Biochemist: The target is 8-oxo-dGTP diphosphatase from Legionellales: MDVAVGVIINAQQQVLITQRPPNVDCGGQWEFPGGKIEPGERPTQALTRELKEELGIESIDASFLFTITIHSDTQLLKLHVYLVNSYKGQPTCCEQQEDLRWVAITHLKKYDFPKANHKILQYLAGQF

The starting antibody Fv, numbered sequentially along each chain, is: VH: QVQLVQSGAEVKKPGASVKVSCKASGYTFAFRQLSWVRQAPGQGLEWMGWIFLGLGLKSYNQKLQGRVTMTTDTSTSTAYMELRSLRSDDTAVYYCARLGGGDGPPLLYWGQGTLVTVSS VL: DIVMTQSPDSLAVSLGERATINCKSSQSSSDSWWALNVLTWYQQKPGQPPKLLIYWKSDRASGVPDRFSGSGSGTDFTLTISSLQAEDVAVYYCQSQYDGLYTFGQGTKLEIK

The two are predicted to dock like this:
């Protein structure tokens, strides 16, 4: 399964994270916005679609960072991680997200993330 | 239009280091990956690694890890590649190449190349 | 490690004729369809840096003539020049990306017959 993930950083070097609803897998955990890449989509098309659906933002300009490969219980999971360089609109919870926060990179370790996201946290911590 | 202008040719002895520069012009020093690629005389292309302009994120080809360092200077829109402990088989043309945006990003813009000759 | 194998190593084609260059990835076809679509072609003329021709398997870069086309599926990819021109004399490289690593094929030298 392939997932596109957006790292969105504002002018204050804060990263946008969203909280999963309590009644799903990893419920209540925090994550970077994004979602499953659908058949026939390129990762940036999926990311653009997911960011509009989840956050209500548009006109996404993003740069590829890296891919994270994880063996899950039932299948191979690949996260395609993108830095979101620019967008239009104000991020708000437009789906079932419990919360949305701008968090200083040095404070990300205070949040409970799924194991899959830990490599993203490590890269961000090493850069700031 | 984006241009990448590299520093001039260098002649080095085995055991020395070389630092090649790559200056971007024409557009803002964007959040994009810059790769370094080398080509020995009469040989194919070898990817050396990438650095993310403006953030300092980087990844090196494992074969060169420990000998290569990539850095950027955003104030001058310049990327650097330093190769240490030079050997004669490091003789090559060294290219910087900036990735395009979007998916599976290609090496879209290439510098003119810098010949590094390593001889005793 | 991914190996990209081009064939043939060299090719001579008459002006106006079709040239075909093949590239094969050692990557498993069970890998994500995204990774199998990230296939790029470069042209390198003598004394020049490489130039992007095709990316995402079949998309032509800006300014690349219509005679160049890319195709493929799974691990097998093809660059086609439909009507060879004199300026197409070059070495052609395929390139894949897997787990953040860029891997080039060994190159195919194209000459005028």
């Amino acid at each position: 399964m392939d997932v596109a993930v957006g790292v969105i950083i504002n002018a204050q070097q804060q990263v946008l994270i969203t909280q999963r609803p309590p009644n799903v897998d990893c419920g209540g955990q925090w994550e970077f916005p994004g979602g499953k890449i659908e058949p026939g989509e390129r990762p940036t098309q999926a990311l653009t679609r997911e960011l509009k659906e989840e956050l209500g933002i548009e006109s996404i300009d993003a740069s590829f960072l890296f891919t994270i490969t994880i063996h899950s219980d039932t299948q191979l999971l690949k996260l395609h991680v993108y830095l979101v360089n620019s967008y239009k609109g104000q991020p708000t919870c437009c789906e079932q997200q419990e919360d949305l926060r701008w968090v200083a990179i040095t404070h990300l370790k205070k949040y409970d993330f799924p194991k899959a996201n830990h490599k993203i946290l490590q890269y961000l911590a090493g850069q700031f | 239009q984006v241009q990448l202008v590299q520093s001039g040719a260098e002649v080095k002895k085995p055991g020395a280091s070389v630092k090649v520069s790559c200056k971007a012009s024409g557009y803002t020093f964007a959040f994009r990956q810059l790769s370094w690629v080398r080509q020995a005389p009469g040989q194919g292309l070898e990817w050396m690694g990438w650095i993310f302009l403006g953030l300092g994120l980087k990844s090196y080809n494992q074969k060169l890890q420990g000998r290569v360092t990539m850095t950027t200077d955003t104030s001058t829109s310049t990327a650097y590649m330093e190769l240490r402990s030079l050997r004669s088989d490091d003789t090559a043309v060294y290219y910087c190449a900036r990735l395009g945006g979007g998916d599976g990003p290609p090496l879209l813009y290439w510098g003119q190349g810098t010949l590094v000759t390593v001889s005793s | 490690d991914i190996v990209m194998t081009q064939s043939p190593d060299s090719l001579a084609v008459s002006l106006g004729e079709r040239a075909t260059i093949n590239c094969k990835s050692s990557q498993s076809s069970s890998d994500s369809w995204w990774a199998l679509n990230v296939l790029t072609w470069y042209q390198q003329k003598p004394g020049q840096p490489p130039k992007l021709l095709i990316y995402w398997k079949s998309d032509r870069a800006s300014g690349v003539p219509d005679r160049f086309s890319g195709s493929g599926s799974g691990t097998d990819f093809t660059l086609t020049i439909s009507s060879l021109q004199a300026e197409d004399v070059a070495v052609y490289y395929c390139q894949s990306q897997y787990d953040g690593l860029y891997t080039f094929g060994q190159g195919t030298k194209l000459e005028i017959k």

Structural biologist: Every structure and binding effect here is a computed prediction rather than a measurement.

Biochemist: What do heavy-chain L57R and light-chain Q97E do?

Structural biologist: L57, in CDR-H2, packs against target Y123 and Q127, its backbone hydrogen-bonding to Q127. Q97, in CDR-L3, only grazes target F64. Computed binding goes up sharply, making this the parent sequence. In a shifted pose, R57 hydrogen-bonds to the backbone of target Y123 and L124. E97 lies against target F64, F66 and T67, hydrogen-bonding to T67's backbone and side chain. Heavy-chain W50 and L99 also gain aromatic neighbours. Anchoring to the target's backbone probably helps, though the substitutions share the credit.

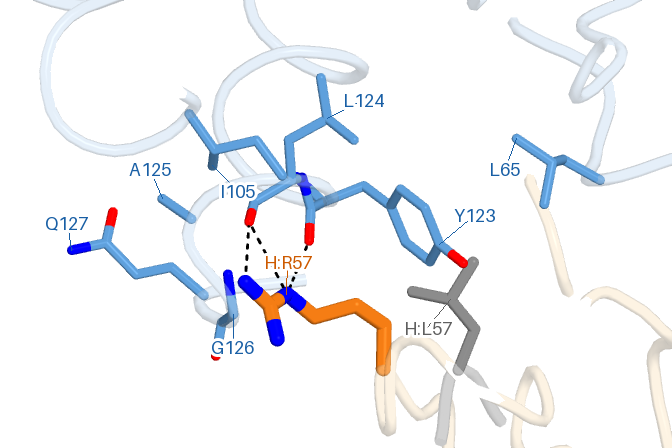
Heavy-chain L57R near target Y123, L124 and Q127, with the old side chain gray, the new one orange and target residues blue. Dashes in these pictures mark polar contacts in a single prediction; a bond that most other predictions lack is treated as absent in the text.

Biochemist: What about heavy-chain G56R with P105R?

Structural biologist: Neither G56 in CDR-H2 nor P105 in CDR-H3 makes a consistent contact. The pair is predicted to diminish binding greatly. The antibody sits differently, with R56 against target Q127 and R105 against F64. Losing proline's rigidity may reshape CDR-H3, but that effect isn't isolated.

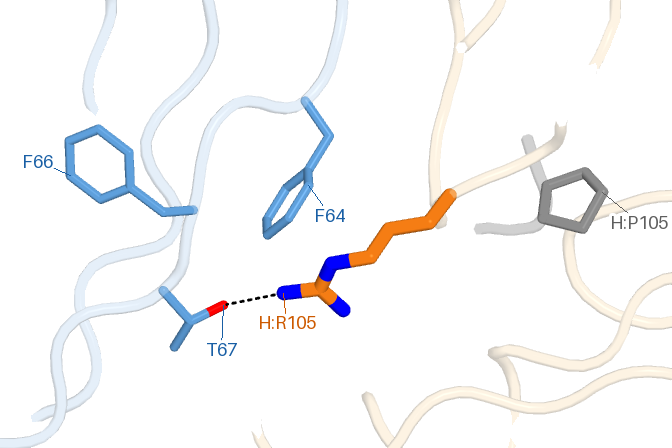
Heavy-chain P105R beside target F64, F66 and T67.

Biochemist: And heavy-chain G56R with light-chain D31L and D99N?

Structural biologist: G56 has no regular partner, and D31 in CDR-L1 touches target L76. D99 in CDR-L3 hydrogen-bonds to target T67 and T69 and forms a salt bridge with K119. Computed binding goes down steeply. None of the new residues holds a contact, and heavy-chain R32 loses its salt bridge to target D61. Neutral asparagine cannot replace D99's charge pairing, a plausible contributor.

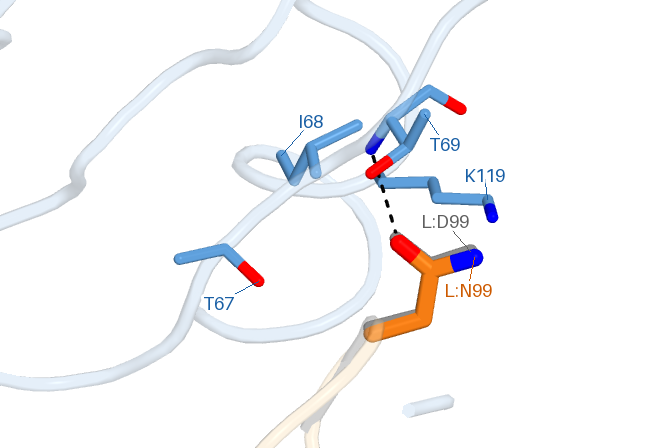
Light-chain D99N with target T67, T69 and K119.

Biochemist: How does heavy-chain F31N with light-chain W33F fare?

Structural biologist: F31, in CDR-H1, rests on target L83 and N85 and hydrogen-bonds through its backbone to S63. W33, in CDR-L1, has no lasting contact. Computed binding is essentially unchanged, so the parent sequence stays. N31 keeps the same partners, and F33 reaches target L76. The ring at heavy-chain 31 seems dispensable, as suits a hydrogen bond made by the backbone.

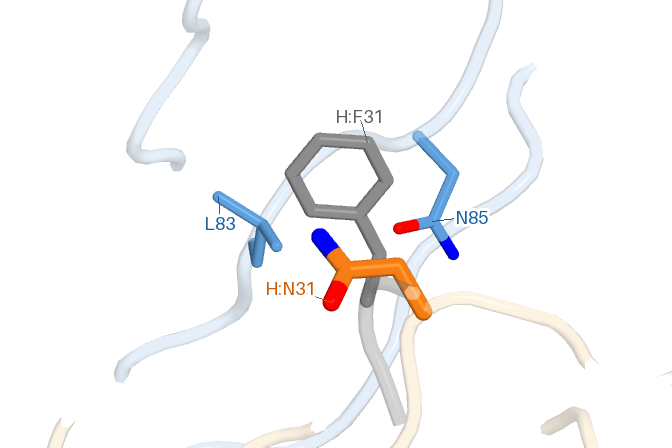
Heavy-chain F31N next to target L83 and N85.

Biochemist: Suppose we take heavy-chain F52Y and light-chain Y98L.

Structural biologist: F52, in CDR-H2, sits against target S63, L65 and L83, and Y98, in CDR-L3, against T69. These are expected to hurt considerably. Y52 keeps the leucines but loses S63, L98 only brushes target T67 and T69, and light-chain E97 no longer packs against T67. The added hydroxyl may fit poorly, or the smaller leucine may leave CDR-L3 less supported.

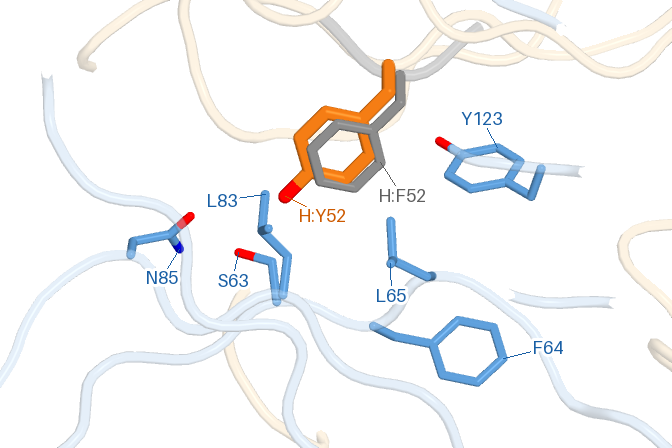
Heavy-chain F52Y among target S63, L65 and L83.

Biochemist: What happens with heavy-chain G102K and D103N plus light-chain W34F?

Structural biologist: In CDR-H3, G102 skims target T44, A62 and Y82, while D103 touches R42 and hydrogen-bonds to T44's backbone and side chain. W34, in CDR-L1, grazes target M1 and D2. Computed binding goes down. K102 reaches target D61, and F34 settles against M1, D2, T69 and L76 through K78, but N103 merely touches T44. The added packing apparently cannot offset the lost hydrogen bonds. Aspartate suits that spot, since T44 begins a helix, where free backbone NH groups welcome a carboxylate.

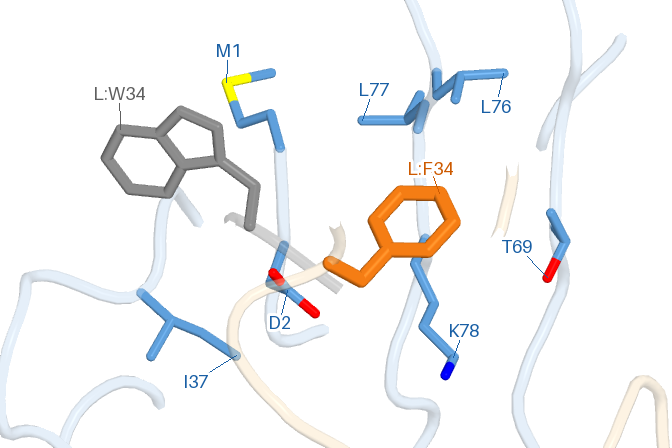
Light-chain W34F with target M1, D2, T69, L76 and K78.

Biochemist: How about heavy-chain Q33R and light-chain D99Y?

Structural biologist: Q33, in CDR-H1, hydrogen-bonds to the backbone of target L65, and D99 holds T67, T69 and K119. A large drop in binding is predicted. No reliable pose emerges, so new contacts are unknown. Bulkier side chains may not fit these polar sites.

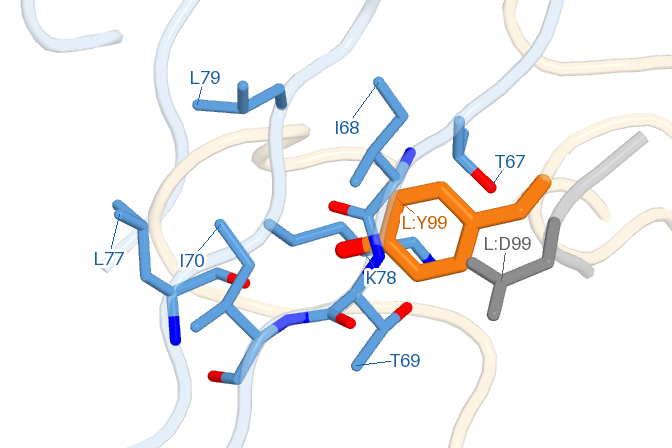
Light-chain D99Y overlaid on the parent's pose, near target T67, I68 and T69.

Biochemist: And heavy-chain Q33M and G102R with light-chain D99Q?

Structural biologist: Q33 and D99 have those same partners, and G102 lightly touches target T44, A62 and Y82. This candidate is expected to hurt badly, and its placement is uncertain. Methionine cannot reproduce Q33's hydrogen bond, glutamine lacks D99's charge, and arginine needs much more room than glycine. Any of these could matter.

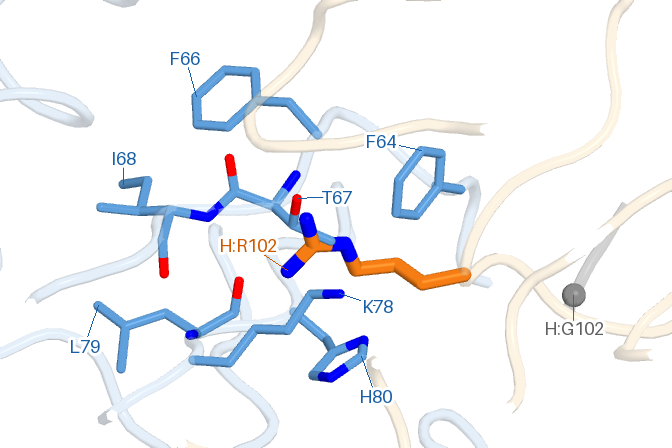
Heavy-chain G102R overlaid on the parent's pose, with target F64, F66 and H80.

Biochemist: What of light-chain E97Q with Y102M?

Structural biologist: E97 lies along target F64, F66 and T67, hydrogen-bonding to T67, while Y102 just brushes F64. Computed binding goes far down, with no dependable pose. Glutamine also made little contact here in the starting design, which suggests the carboxylate matters, although Y102M could contribute.

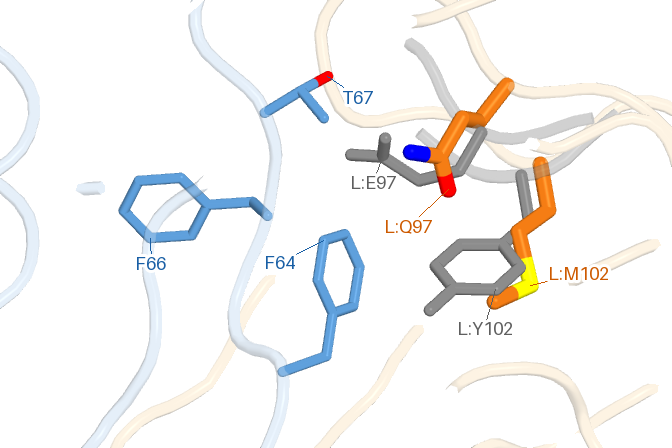
Light-chain E97Q and Y102M overlaid on the parent's pose, beside target F64, F66 and T67.

Biochemist: Consider heavy-chain L55I and D103K.

Structural biologist: L55, in CDR-H2, nestles against target I9 and L83, and D103 engages R42 and T44. Together they are predicted to diminish binding severely, leaving the pose unresolved. Lysine would bring positive charge near target R42 and could not accept hydrogen bonds from T44. Isoleucine's different branching may also cost something.

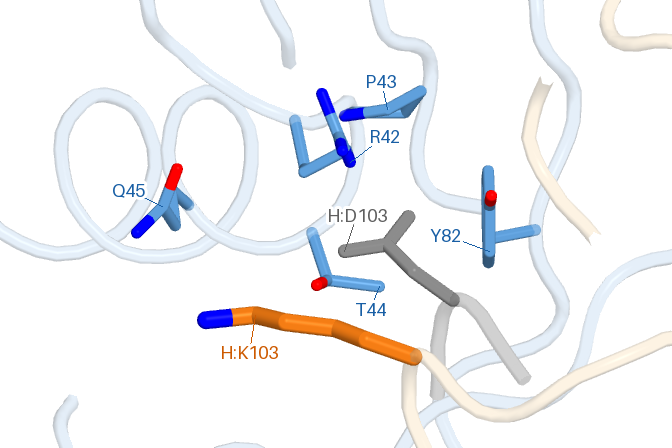
Heavy-chain D103K overlaid on the parent's pose, near target R42, P43 and T44.

Biochemist: What comes of heavy-chain F31N and R32Y with light-chain W34S?

Structural biologist: F31 contacts target S63, L83 and N85. R32 forms a salt bridge with target D61 and a hydrogen bond with S63, and W34 skims M1 and D2. Computed binding stays about level, and the parent sequence is retained. N31 keeps S63 and N85, while Y32 and S34 make only glancing contacts. The D61 salt bridge thus looks expendable, perhaps because water competes for it.

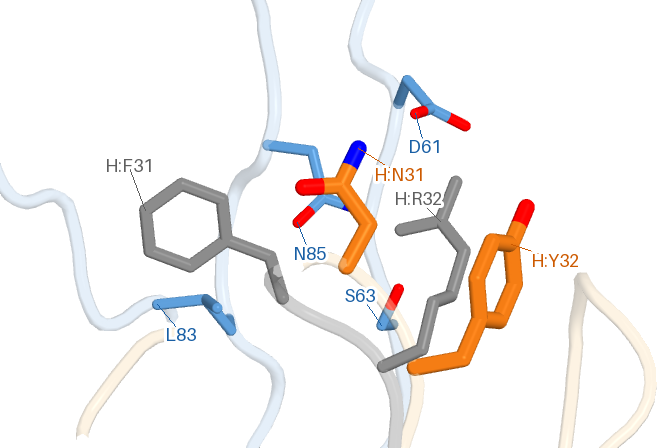
Heavy-chain F31N and R32Y with target D61, S63, L83 and N85.

Biochemist: And heavy-chain S59Q with D103G?

Structural biologist: S59, in CDR-H2, touches target F128, and D103 sits at R42 and T44. Computed binding goes down substantially, and the complex cannot be placed with confidence. Glycine removes the carboxylate that holds T44 and may loosen the loop, though S59Q may share the blame.

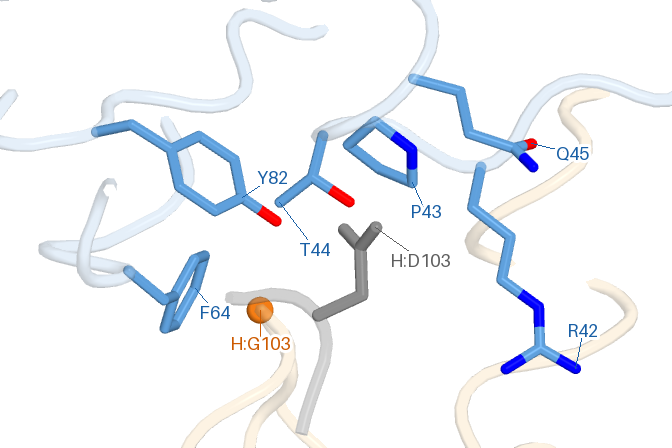
Heavy-chain D103G near target R42, T44 and Y82.

Biochemist: What about heavy-chain L55Y and D103F?

Structural biologist: L55 meets target I9 and L83, while D103 hydrogen-bonds to T44 beside R42. The pair is expected to hurt greatly, again without a trustworthy pose. Phenylalanine offers T44 no polar partner, and tyrosine may crowd the leucine's hydrophobic site.

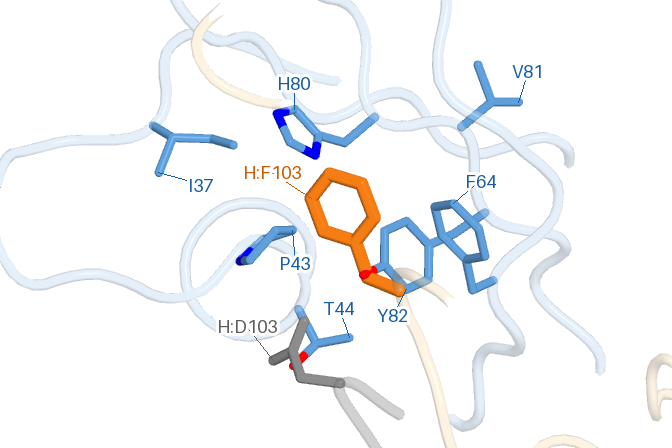
Heavy-chain D103F overlaid on the parent's pose, with target P43, T44, F64 and Y82.

Biochemist: How do heavy-chain F52H and R57I with light-chain W34E turn out?

Structural biologist: F52 contacts target S63, L65 and L83. R57 hydrogen-bonds to the backbone of target Y123 and L124, and W34 grazes M1 and D2. This candidate is predicted to boost binding and becomes the parent sequence. The pose shifts, with H52 on target L65, I57 on Y123 and L124, and E34 lacking a stable partner. Heavy-chain S59 gains a hydrogen bond to target Y123, while R32 gives up D61. Hydrophobic packing on this helix may substitute for arginine's hydrogen bonds, but no single substitution can be credited.

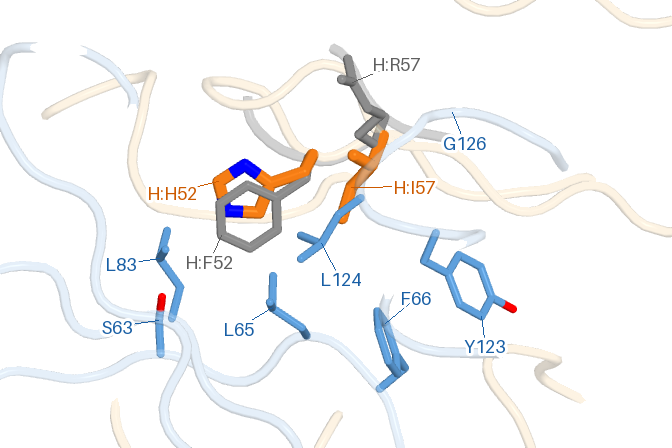
Heavy-chain R57I and F52H with target L65, L83, Y123 and L124.

Biochemist: And heavy-chain F31N with G56R on this parent sequence?

Structural biologist: F31 touches target N85, its backbone bonded to S63, and G56 has no steady partner. Computed binding goes up, so both are kept. N31 preserves those contacts and adds target L83, while R56 remains unengaged. That hardly explains the gain. Both appeared earlier in level or poorer candidates, so their effects probably depend on the accompanying residues.

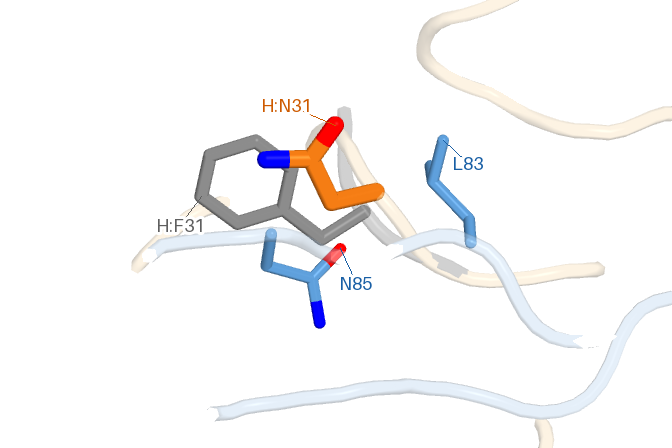
Heavy-chain F31N beside target L83 and N85.

Biochemist: Which design is best overall?

Structural biologist: That one, with a confidently modelled interface and computed binding far above the start. It carries heavy-chain F31N, F52H, G56R and L57I, and light-chain W34E and Q97E: VH: QVQLVQSGAEVKKPGASVKVSCKASGYTFANRQLSWVRQAPGQGLEWMGWIHLGLRIKSYNQKLQGRVTMTTDTSTSTAYMELRSLRSDDTAVYYCARLGGGDGPPLLYWGQGTLVTVSS VL: DIVMTQSPDSLAVSLGERATINCKSSQSSSDSWEALNVLTWYQQKPGQPPKLLIYWKSDRASGVPDRFSGSGSGTDFTLTISSLQAEDVAVYYCQSEYDGLYTFGQGTKLEIK

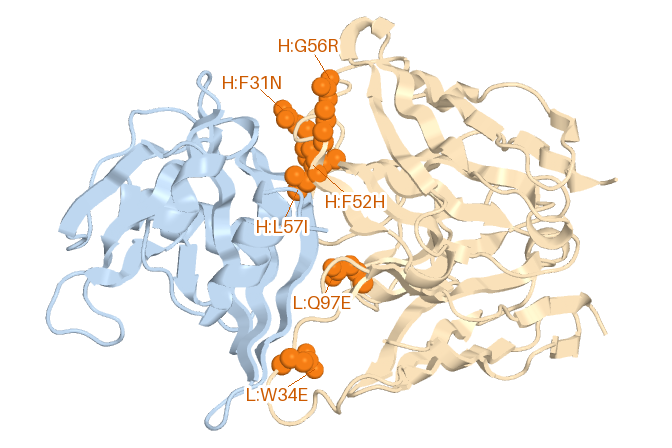
The whole final complex, with the target pale blue, the binder pale orange and side chains that differ from the start as orange spheres.

Biochemist: So what does this target want from a binder?

Structural biologist: The predictions favor polar anchors along the target strand from S63 to T69, with hydrophobic packing around them. Light-chain E97 hydrogen-bonds to target T67, light-chain D99 pairs with T69 and K119, and heavy-chain Q33 holds the backbone of L65. At the neighbouring helix, heavy-chain D103 grips target T44, and light-chain D59 pairs with R42.

For packing, they favor heavy-chain L55 against target I9 and L83, heavy-chain W50 against F66 and Y123, and heavy-chain L99 and P105 against F64. Heavy-chain 57 accepts arginine or isoleucine, and heavy-chain 31 and 32 and light-chain 33 and 34 appear tolerant.

Above all, the predictions argue against neutralizing light-chain E97, light-chain D99 or heavy-chain D103, or reversing D103's charge. Replacing heavy-chain Q33, G102, L55 or P105 also looks risky. Every such change came with other substitutions, so these are patterns rather than isolated effects.